Q: The target is the sensor histidine kinase RcsC from Burkholderiaceae, and the binder is a nanobody, numbered sequentially rather than by an antibody scheme.

Target: MKVLLVDDYSATTDLLADVACSMGHAVTKAYCGADALVAAGGDGAFDFILVDIGLPDINGHELCLRLRASEKYASRRIFSMTAYDDVRERFDMSCFDGQLVKPLSLEQFESLLSD

Starting nanobody: QVQLQESGGGLVQAGSSLRLACAATGSGIYILDMGWYRQAPGKQRGMVAIIKDDGRTIYADSVKGRFTISRDNAKNTVYLQMNSLKPEDTATYYCHAHILFELPGGPLALNYWGQGTQVTVSS

Folding the sequences together gives this model.
Amino acid sequence: MKVLLVDDYSATTDLLADVACSMGHAVTKAYCGADALVAAGGDGAFDFILVDIGLPDINGHELCLRLRASEKYASRRIFSMTAYDDVRERFDMSCFDGQLVKPLSLEQFESLLSD
Amino acid sequence: QVQLQESGGGLVQAGSSLRLACAATGSGIYILDMGWYRQAPGKQRGMVAIIKDDGRTIYADSVKGRFTISRDNAKNTVYLQMNSLKPEDTATYYCHAHILFELPGGPLALNYWGQGTQVTVSS
């Protein structure tokens, strides 16, 4: 699959990218919402996008809404990385397909990419 | 596994009321929130109302004061009481559930959608 990972914390982004690459996926990393939008606007479409909610420039939820507004990503798989307390407190997370709940499990990440 | 079953849609005259219901079924589920979204032809799907597991609610501005969301946690069922219906409320109404799974590999939250129920309000 073509995978886009969006997280400003490079240690996490790089680890997840290494795992996804080892599974045979084509991985693009973005460290902010602006870079993610540039990557997503390029040739083709990502099959799977993982977005940290706490991006430095725009909220990851806002990033998801912008992606969904295009026909290209209307039905593509978009998940967030979200703290347990935020998953319980936030309203209207429905633009995502779901959330990987922090602290992240590599097993759960791999499971989402195996399909 | 998880299924959402909607009911209560139909054709009514402006000024009428309808009550929508949606039941969530499945094993090992914890429902963080349930709600209703609607989509008219040529428009994007939009939030109508959401209710959290602790009873907190939000509403779209266009329905405040007319619609009331409620939840029966024992039945995993959400209700939408729609009063003073207007032709602009005509849409397919989708039940939504945000469900947390406590899996051996760690927690995972997923969004589930019903098949939709049609509400048509004639002038």
């Amino acid at each position: 699959m073509k995978v886009l990972l969006v997280d400003d914390y490079s240690a996490t982004t790089d680890l997840l990218a290494d795992v996804a690459c080892s599974m045979g996926h084509a991985v693009t990393k973005a460290y902010c919402g602006a870079d993610a939008l540039v990557a997503a606007g390029g040739d083709g479409a990502f099959d799977f996008i993982l977005v940290d909610i706490g991006l430095p420039d725009i909220n990851g939820h806002e990033l998801c809404l912008r992606l969904r507004a295009s026909e290209k990503y209307a039905s593509r798989r978009i998940f967030s990385m979200t703290a347990y307390d935020d998953v319980r407190e936030r309203f209207d997370m429905s633009c995502f397909d779901g959330q990987l709940v922090k602290p992240l499990s590599l097993e759960q990440f791999e499971s989402l990419l195996s399909d | 596994q998880v299924q959402l079953q909607e009911s209560g849609g139909g054709l009514v005259q402006a000024g009428s009321s309808l009550r929508l219901a949606c039941a969530a079924t499945g094993s090992g589920i914890y429902i963080l929130d349930m709600g209703w979204y609607r989509q008219a032809p040529g428009k994007q799907r939009g939030m109508v109302a959401i209710i959290k597991d602790d009873g907190r609610t939000i509403y779209a501005d266009s329905v405040k004061g007319r619609f009331t969301i409620s939840r029966d946690n024992a039945k995993n069922t959400v209700y939408l009481q729609m009063n003073s219906l207007k032709p602009e409320d005509t849409a397919t109404y989708y039940c939504h559930a945000h469900i947390l799974f406590e899996l051996p590999g760690g927690p995972l939250a997923l969004n589930y959608w019903g098949q939709g129920t049609q509400v048509t309000v004639s002038s």

A: All structures and binding effects here are computed, not measured.

Q: What do K52R and R56F do in CDR2?

A: They are expected to reduce affinity. Binder Lys52 hydrogen-bonds to the backbone of target Arg88 and Arg90, while binder Arg56 forms a salt bridge with target Glu89. Both lie against target Phe91. The variant cannot be placed reliably, and neither edit can be blamed alone.

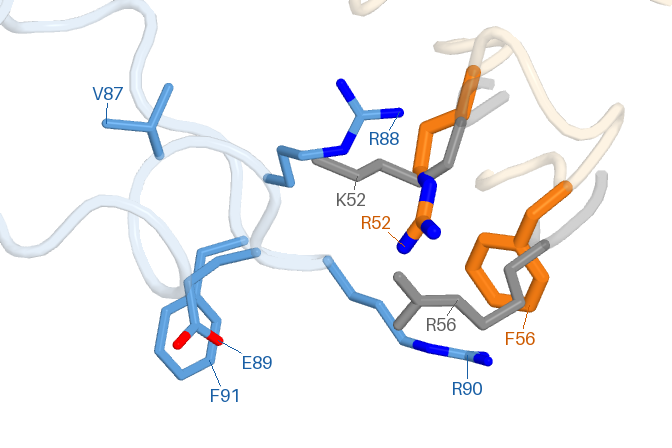
K52R and R56F near target Arg88 to Phe91, with old side chains gray, new ones orange and target residues blue. Each close-up shows one of several predicted models, with close polar atoms joined by dashes; the text goes by what most predictions agree on, which may be fewer bonds.

Q: How about K52Y with I58L, also in CDR2?

A: Predicted affinity is much lower. Tyrosine lacks the charged amine that Lys52 offers the target backbone, and leucine may fit target Phe91 differently from Ile58. With the binding geometry uncertain, these remain inferences.

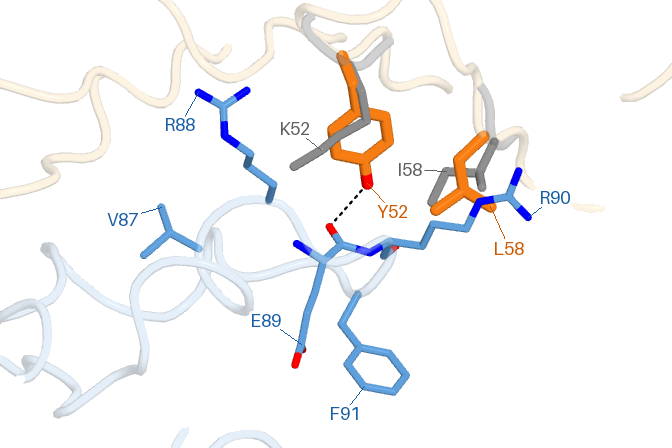
K52Y and I58L near target Arg88 to Phe91.

Q: And L100E in CDR3?

A: The nanobody is far less likely to bind, by the model. Its Leu100 rests against target Tyr84. No dependable arrangement emerges with glutamate, perhaps because a charge is costly to bury beside that ring.

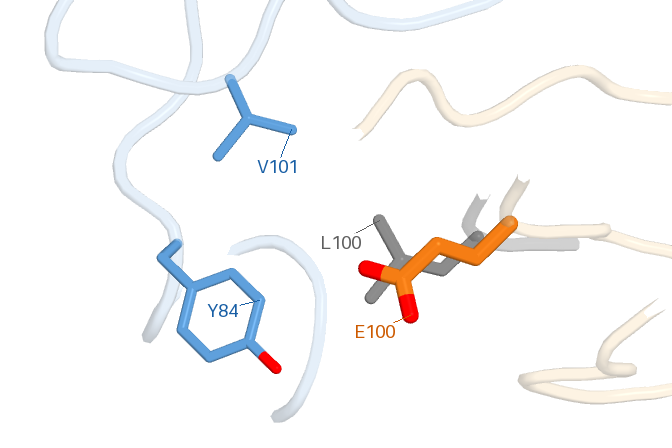
L100E with target Tyr84 and Val101.

Q: What comes of H98D and P107Q in CDR3?

A: This is expected to be a weaker binder. Binder His98 touches target Met93 and hydrogen-bonds to Gln99, while binder Pro107 meets target Val101. Smaller or more polar replacements may suit these surfaces poorly, but the new contacts are unresolved.

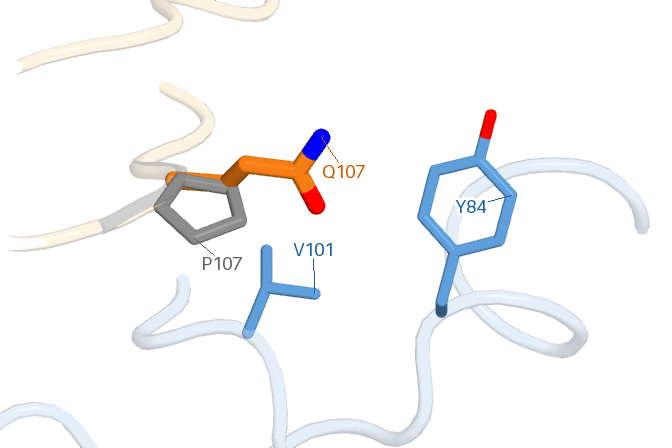
P107Q with target Tyr84 and Val101.

Q: What about G105H and G106K, in the same loop?

A: Predicted affinity falls sharply. Binder Gly105 makes a backbone hydrogen bond to target Ser105, and binder Gly106 grazes target Gln108. The variant has no clear placement. Glycine permits turns that other residues resist, so the loop may lose its shape.

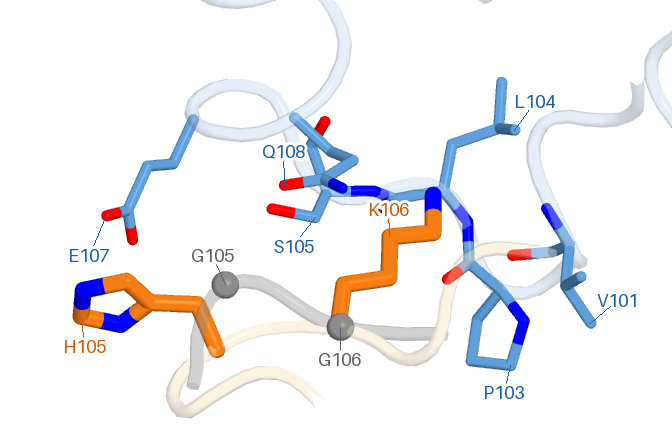
G105H and G106K laid onto the earlier design's pose, near target Ser105 and Gln108.

Q: What does R56Y do by itself?

A: It is expected to reduce affinity. Tyrosine lies against target Arg90, giving up the Glu89 salt bridge and the Phe91 contact. Binder Lys52 shifts its backbone bonding from target Arg88 to Glu89 and Phe91. Binder Tyr30 also loses target Arg88, and binder Ile50 loses target Phe91. The charge pair probably helps align this patch.

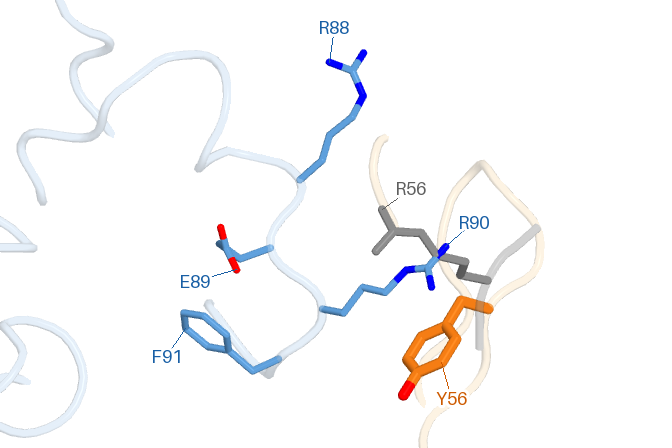
R56Y with target Arg88 to Phe91.

Q: How does L103Y fare in CDR3?

A: Predicted affinity is higher, making this the best design so far. Tyrosine, like leucine, only brushes target Gln108. Binder Leu108 gains a contact with target Leu100, so the loop may settle better, though the edited residue's own contacts do not explain the gain.

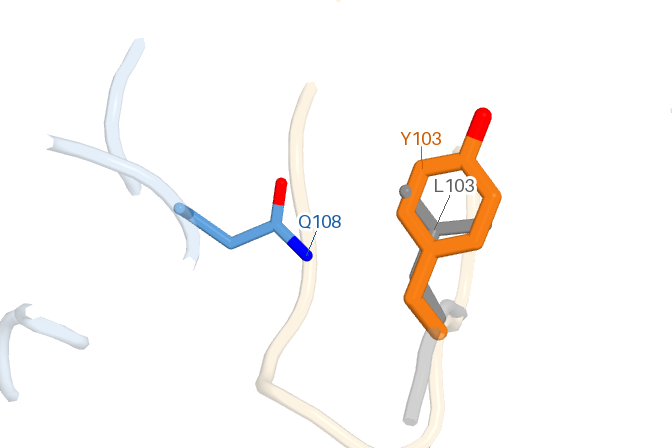
L103Y with target Gln108.

Q: With Tyr103 carried forward, what does K52H do?

A: It is expected to give a much weaker binder. Histidine holds no lasting contact with the target, whereas lysine reaches Phe91 and the backbone of Arg88 and Arg90. This single edit suggests that lysine's reach and charge matter.

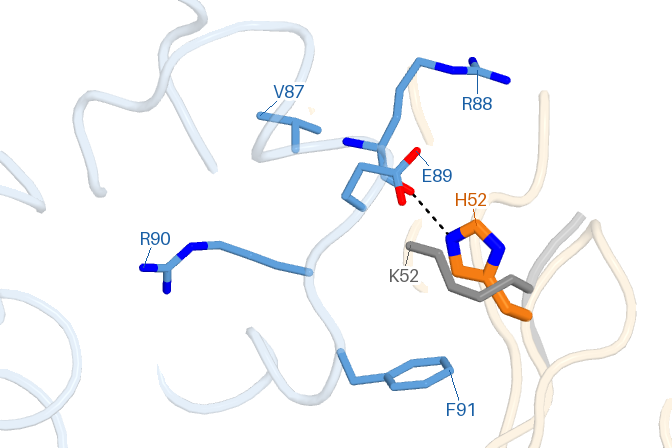
K52H near target Arg88 to Phe91.

Q: And A109E in CDR3?

A: Binding becomes far less likely, by the model. Binder Ala109 sits against target Gln99, and their backbones hydrogen-bond. The variant's position is uncertain, but a longer, charged side chain may crowd that close pairing.

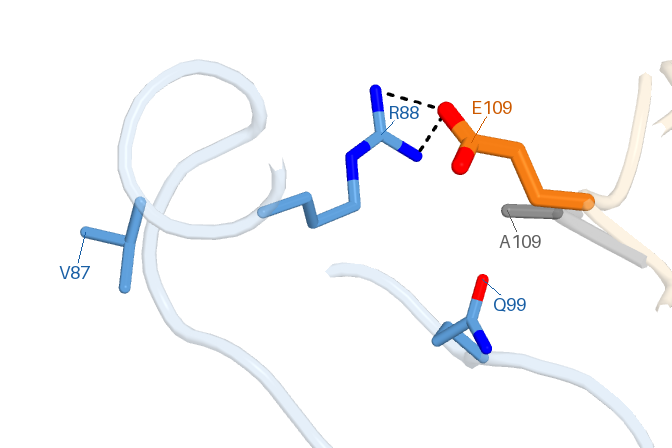
A109E with target Val87, Arg88 and Gln99.

Q: What happens with L100D and G105R?

A: Predicted affinity is much lower, with no trustworthy model of the complex. An acid again replaces the binder leucine beside target Tyr84, and a bulky residue replaces the glycine bonded to target Ser105. Either could be responsible.

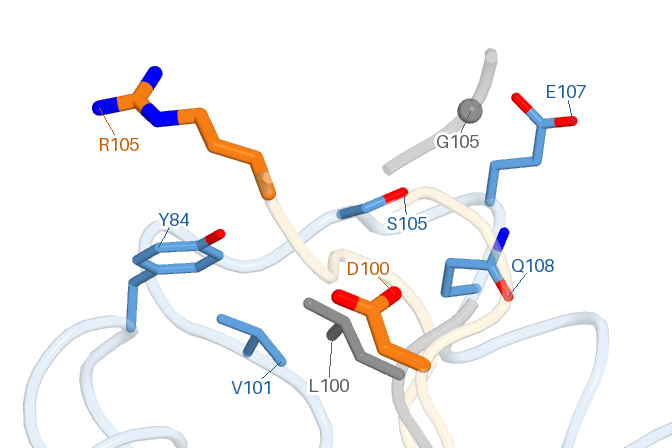
L100D and G105R laid onto the earlier design's pose, near target Tyr84 and Ser105.

Q: What about L32P in CDR1 with L110V in CDR3?

A: The pair is expected to reduce affinity greatly. Binder Leu32 leans on target Arg88, and binder Leu110 on target Phe79. Proline could distort CDR1 and valine could fall short of the ring, although the new contacts cannot be established.

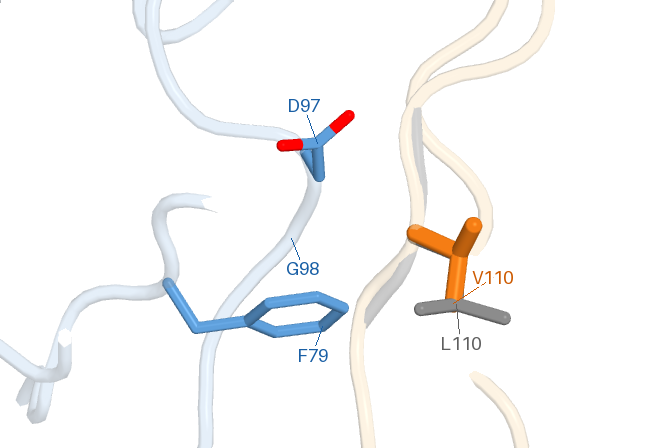
L110V with target Phe79, Asp97 and Gly98.

Q: And G106S with L110P?

A: This is expected to be a far weaker binder, and its placement is unclear. In the best design so far, binder Gly106 makes a backbone hydrogen bond to target Gln108. Serine may restrict that turn, while proline may bend the binder's backbone beside target Phe79.

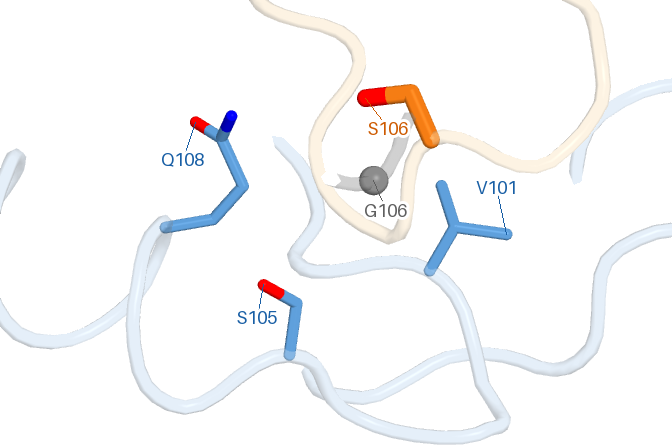
G106S laid onto the earlier design's pose, near target Val101, Ser105 and Gln108.

Q: How do G105H and N111K fare in CDR3?

A: Predicted affinity drops steeply. Binder Asn111 hydrogen-bonds to the backbone of target Met93 and Phe96, and pairs backbone to backbone with Asp97. Lysine probably cannot reproduce the short amide's bonds. However, the binder's Gly105 changes too, and no reliable structure separates the effects.

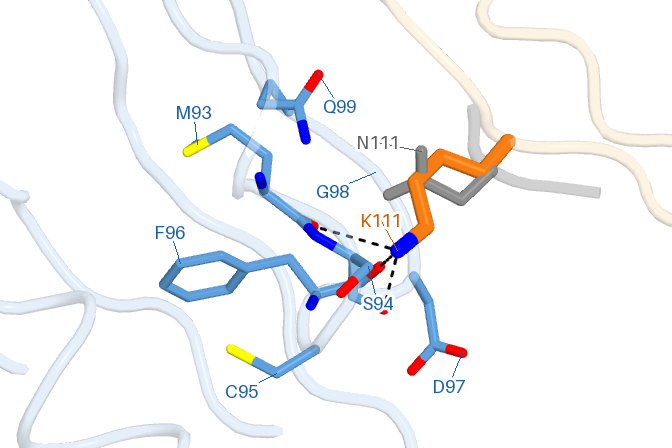
N111K with target Met93 to Gln99.

Q: What do Y103N and P107L do?

A: Predicted affinity is about the same, so neither is kept. Binder Asn103 only skims target Gln108, as tyrosine does. Binder Leu107 keeps the contact with target Val101, adds a backbone bond to it and reaches Tyr84. Meanwhile binder Leu100 loses target Tyr84, and binder Leu108 loses target Leu100. Gains and losses may cancel.

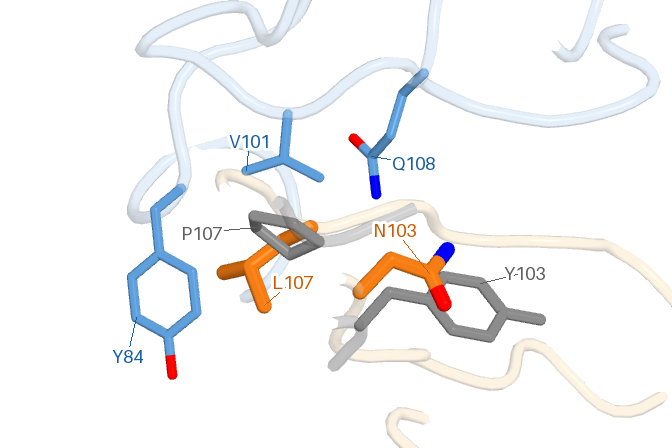
Y103N and P107L with target Tyr84, Val101 and Gln108.

Q: And P107V alone?

A: It is expected to leave affinity essentially unchanged, and proline stays. Valine still touches target Val101 and adds a backbone hydrogen bond to it. The position seems to accept several nonpolar shapes, and an extra bond need not bring a gain.

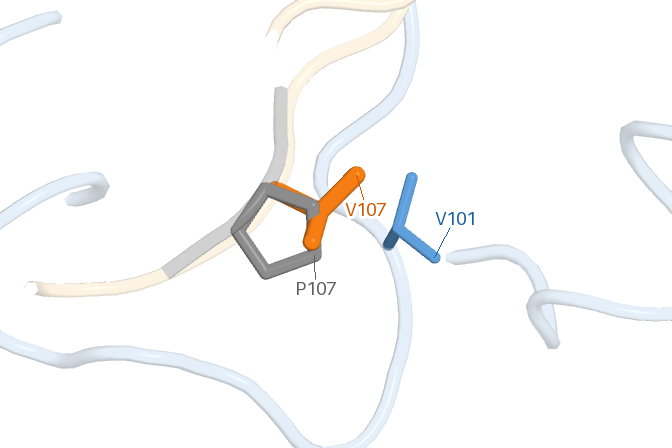
P107V with target Val101.

Q: What follows from L108I and L110Q in CDR3?

A: They are expected to enhance affinity, and both join Tyr103 in the best design so far. Binder Ile108 keeps target Leu100 and Leu112 and adds Gln108, while binder Gln110 still rests on target Phe79.

Elsewhere, binder Tyr103 now touches target Ser111 and hydrogen-bonds to Asp115, and binder Pro107 gains a backbone bond with target Val101. Binder His98 and Leu100 lose their contacts with target Met93 and Tyr84, respectively. The loop appears to reseat more favorably overall.

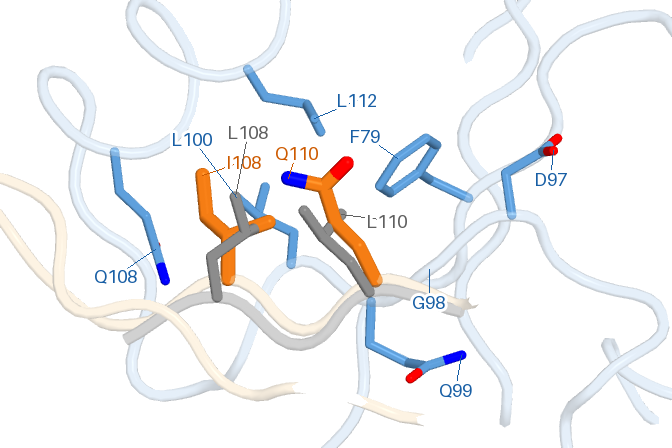
L108I and L110Q with target Phe79, Leu100, Gln108 and Leu112.

Q: What about I50R and I58W in CDR2?

A: The nanobody is less likely to bind, by the model. Binder Arg50 stays against target Asp92 but trades isoleucine's packing on Phe91 for a hydrogen bond to its backbone. Binder Trp58 still meets that ring. Compact nonpolar side chains may cover it better, though neither edit is isolated.

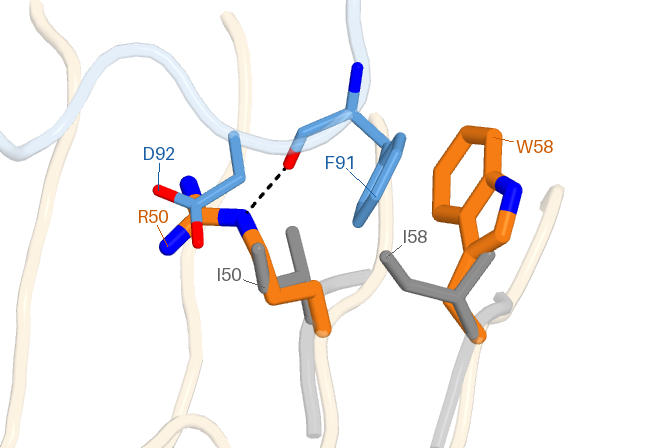
I50R and I58W with target Phe91 and Asp92.

Q: And Q110L, with Ile108 retained?

A: Predicted affinity is lower. Leucine also contacts target Phe79. Binder His98 and Leu100 regain target Met93 and Tyr84, and binder Leu32 adds target Val87. But binder Tyr103 loses target Ser111 and Asp115, and binder Pro107 loses its backbone bond with target Val101. This isolates a benefit of glutamine, probably through how it seats the loop.

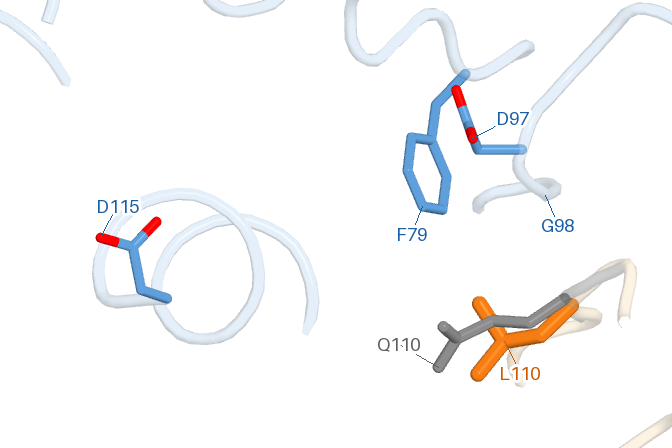
Q110L with target Phe79, Asp97, Gly98 and Asp115.

Q: Which design is best overall?

A: The one carrying L103Y, L108I and L110Q. It is expected to be a much stronger binder than the start, with moderate confidence in its modelled interface.

Final nanobody: QVQLQESGGGLVQAGSSLRLACAATGSGIYILDMGWYRQAPGKQRGMVAIIKDDGRTIYADSVKGRFTISRDNAKNTVYLQMNSLKPEDTATYYCHAHILFEYPGGPIAQNYWGQGTQVTVSS

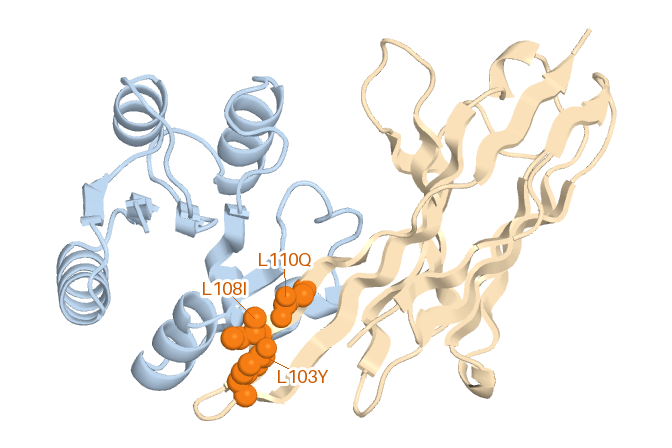
The final complex, with the target pale blue, the binder pale orange and side chains that differ from the start as orange spheres.

Q: What does this target want from a binder?

A: Around target Arg88 to Asp92, the predictions favor binder Lys52 for backbone bonds, Asp53 and Arg56 for salt bridges, and Ile50 and Ile58 for covering Phe91. Framework Tyr37 hydrogen-bonds to target Asp92 and Ser94, though no trial tests it.

They also favor a CDR3 that pairs with the target backbone at Asp97, Gln99 and Val101, using Asn111, a small Ala109 and a nonpolar residue at binder position 107. Binder Ile108 covers the target's leucines, and Gln110 lies on target Phe79, apparently helping binder Tyr103 reach target Asp115.

The predictions argue against replacing binder Lys52, removing the charge at 56, or putting acids at 100 or 109. Replacing the glycines at 105 and 106, or adding proline at 32 or 110, also looks risky, though that evidence comes only from paired edits.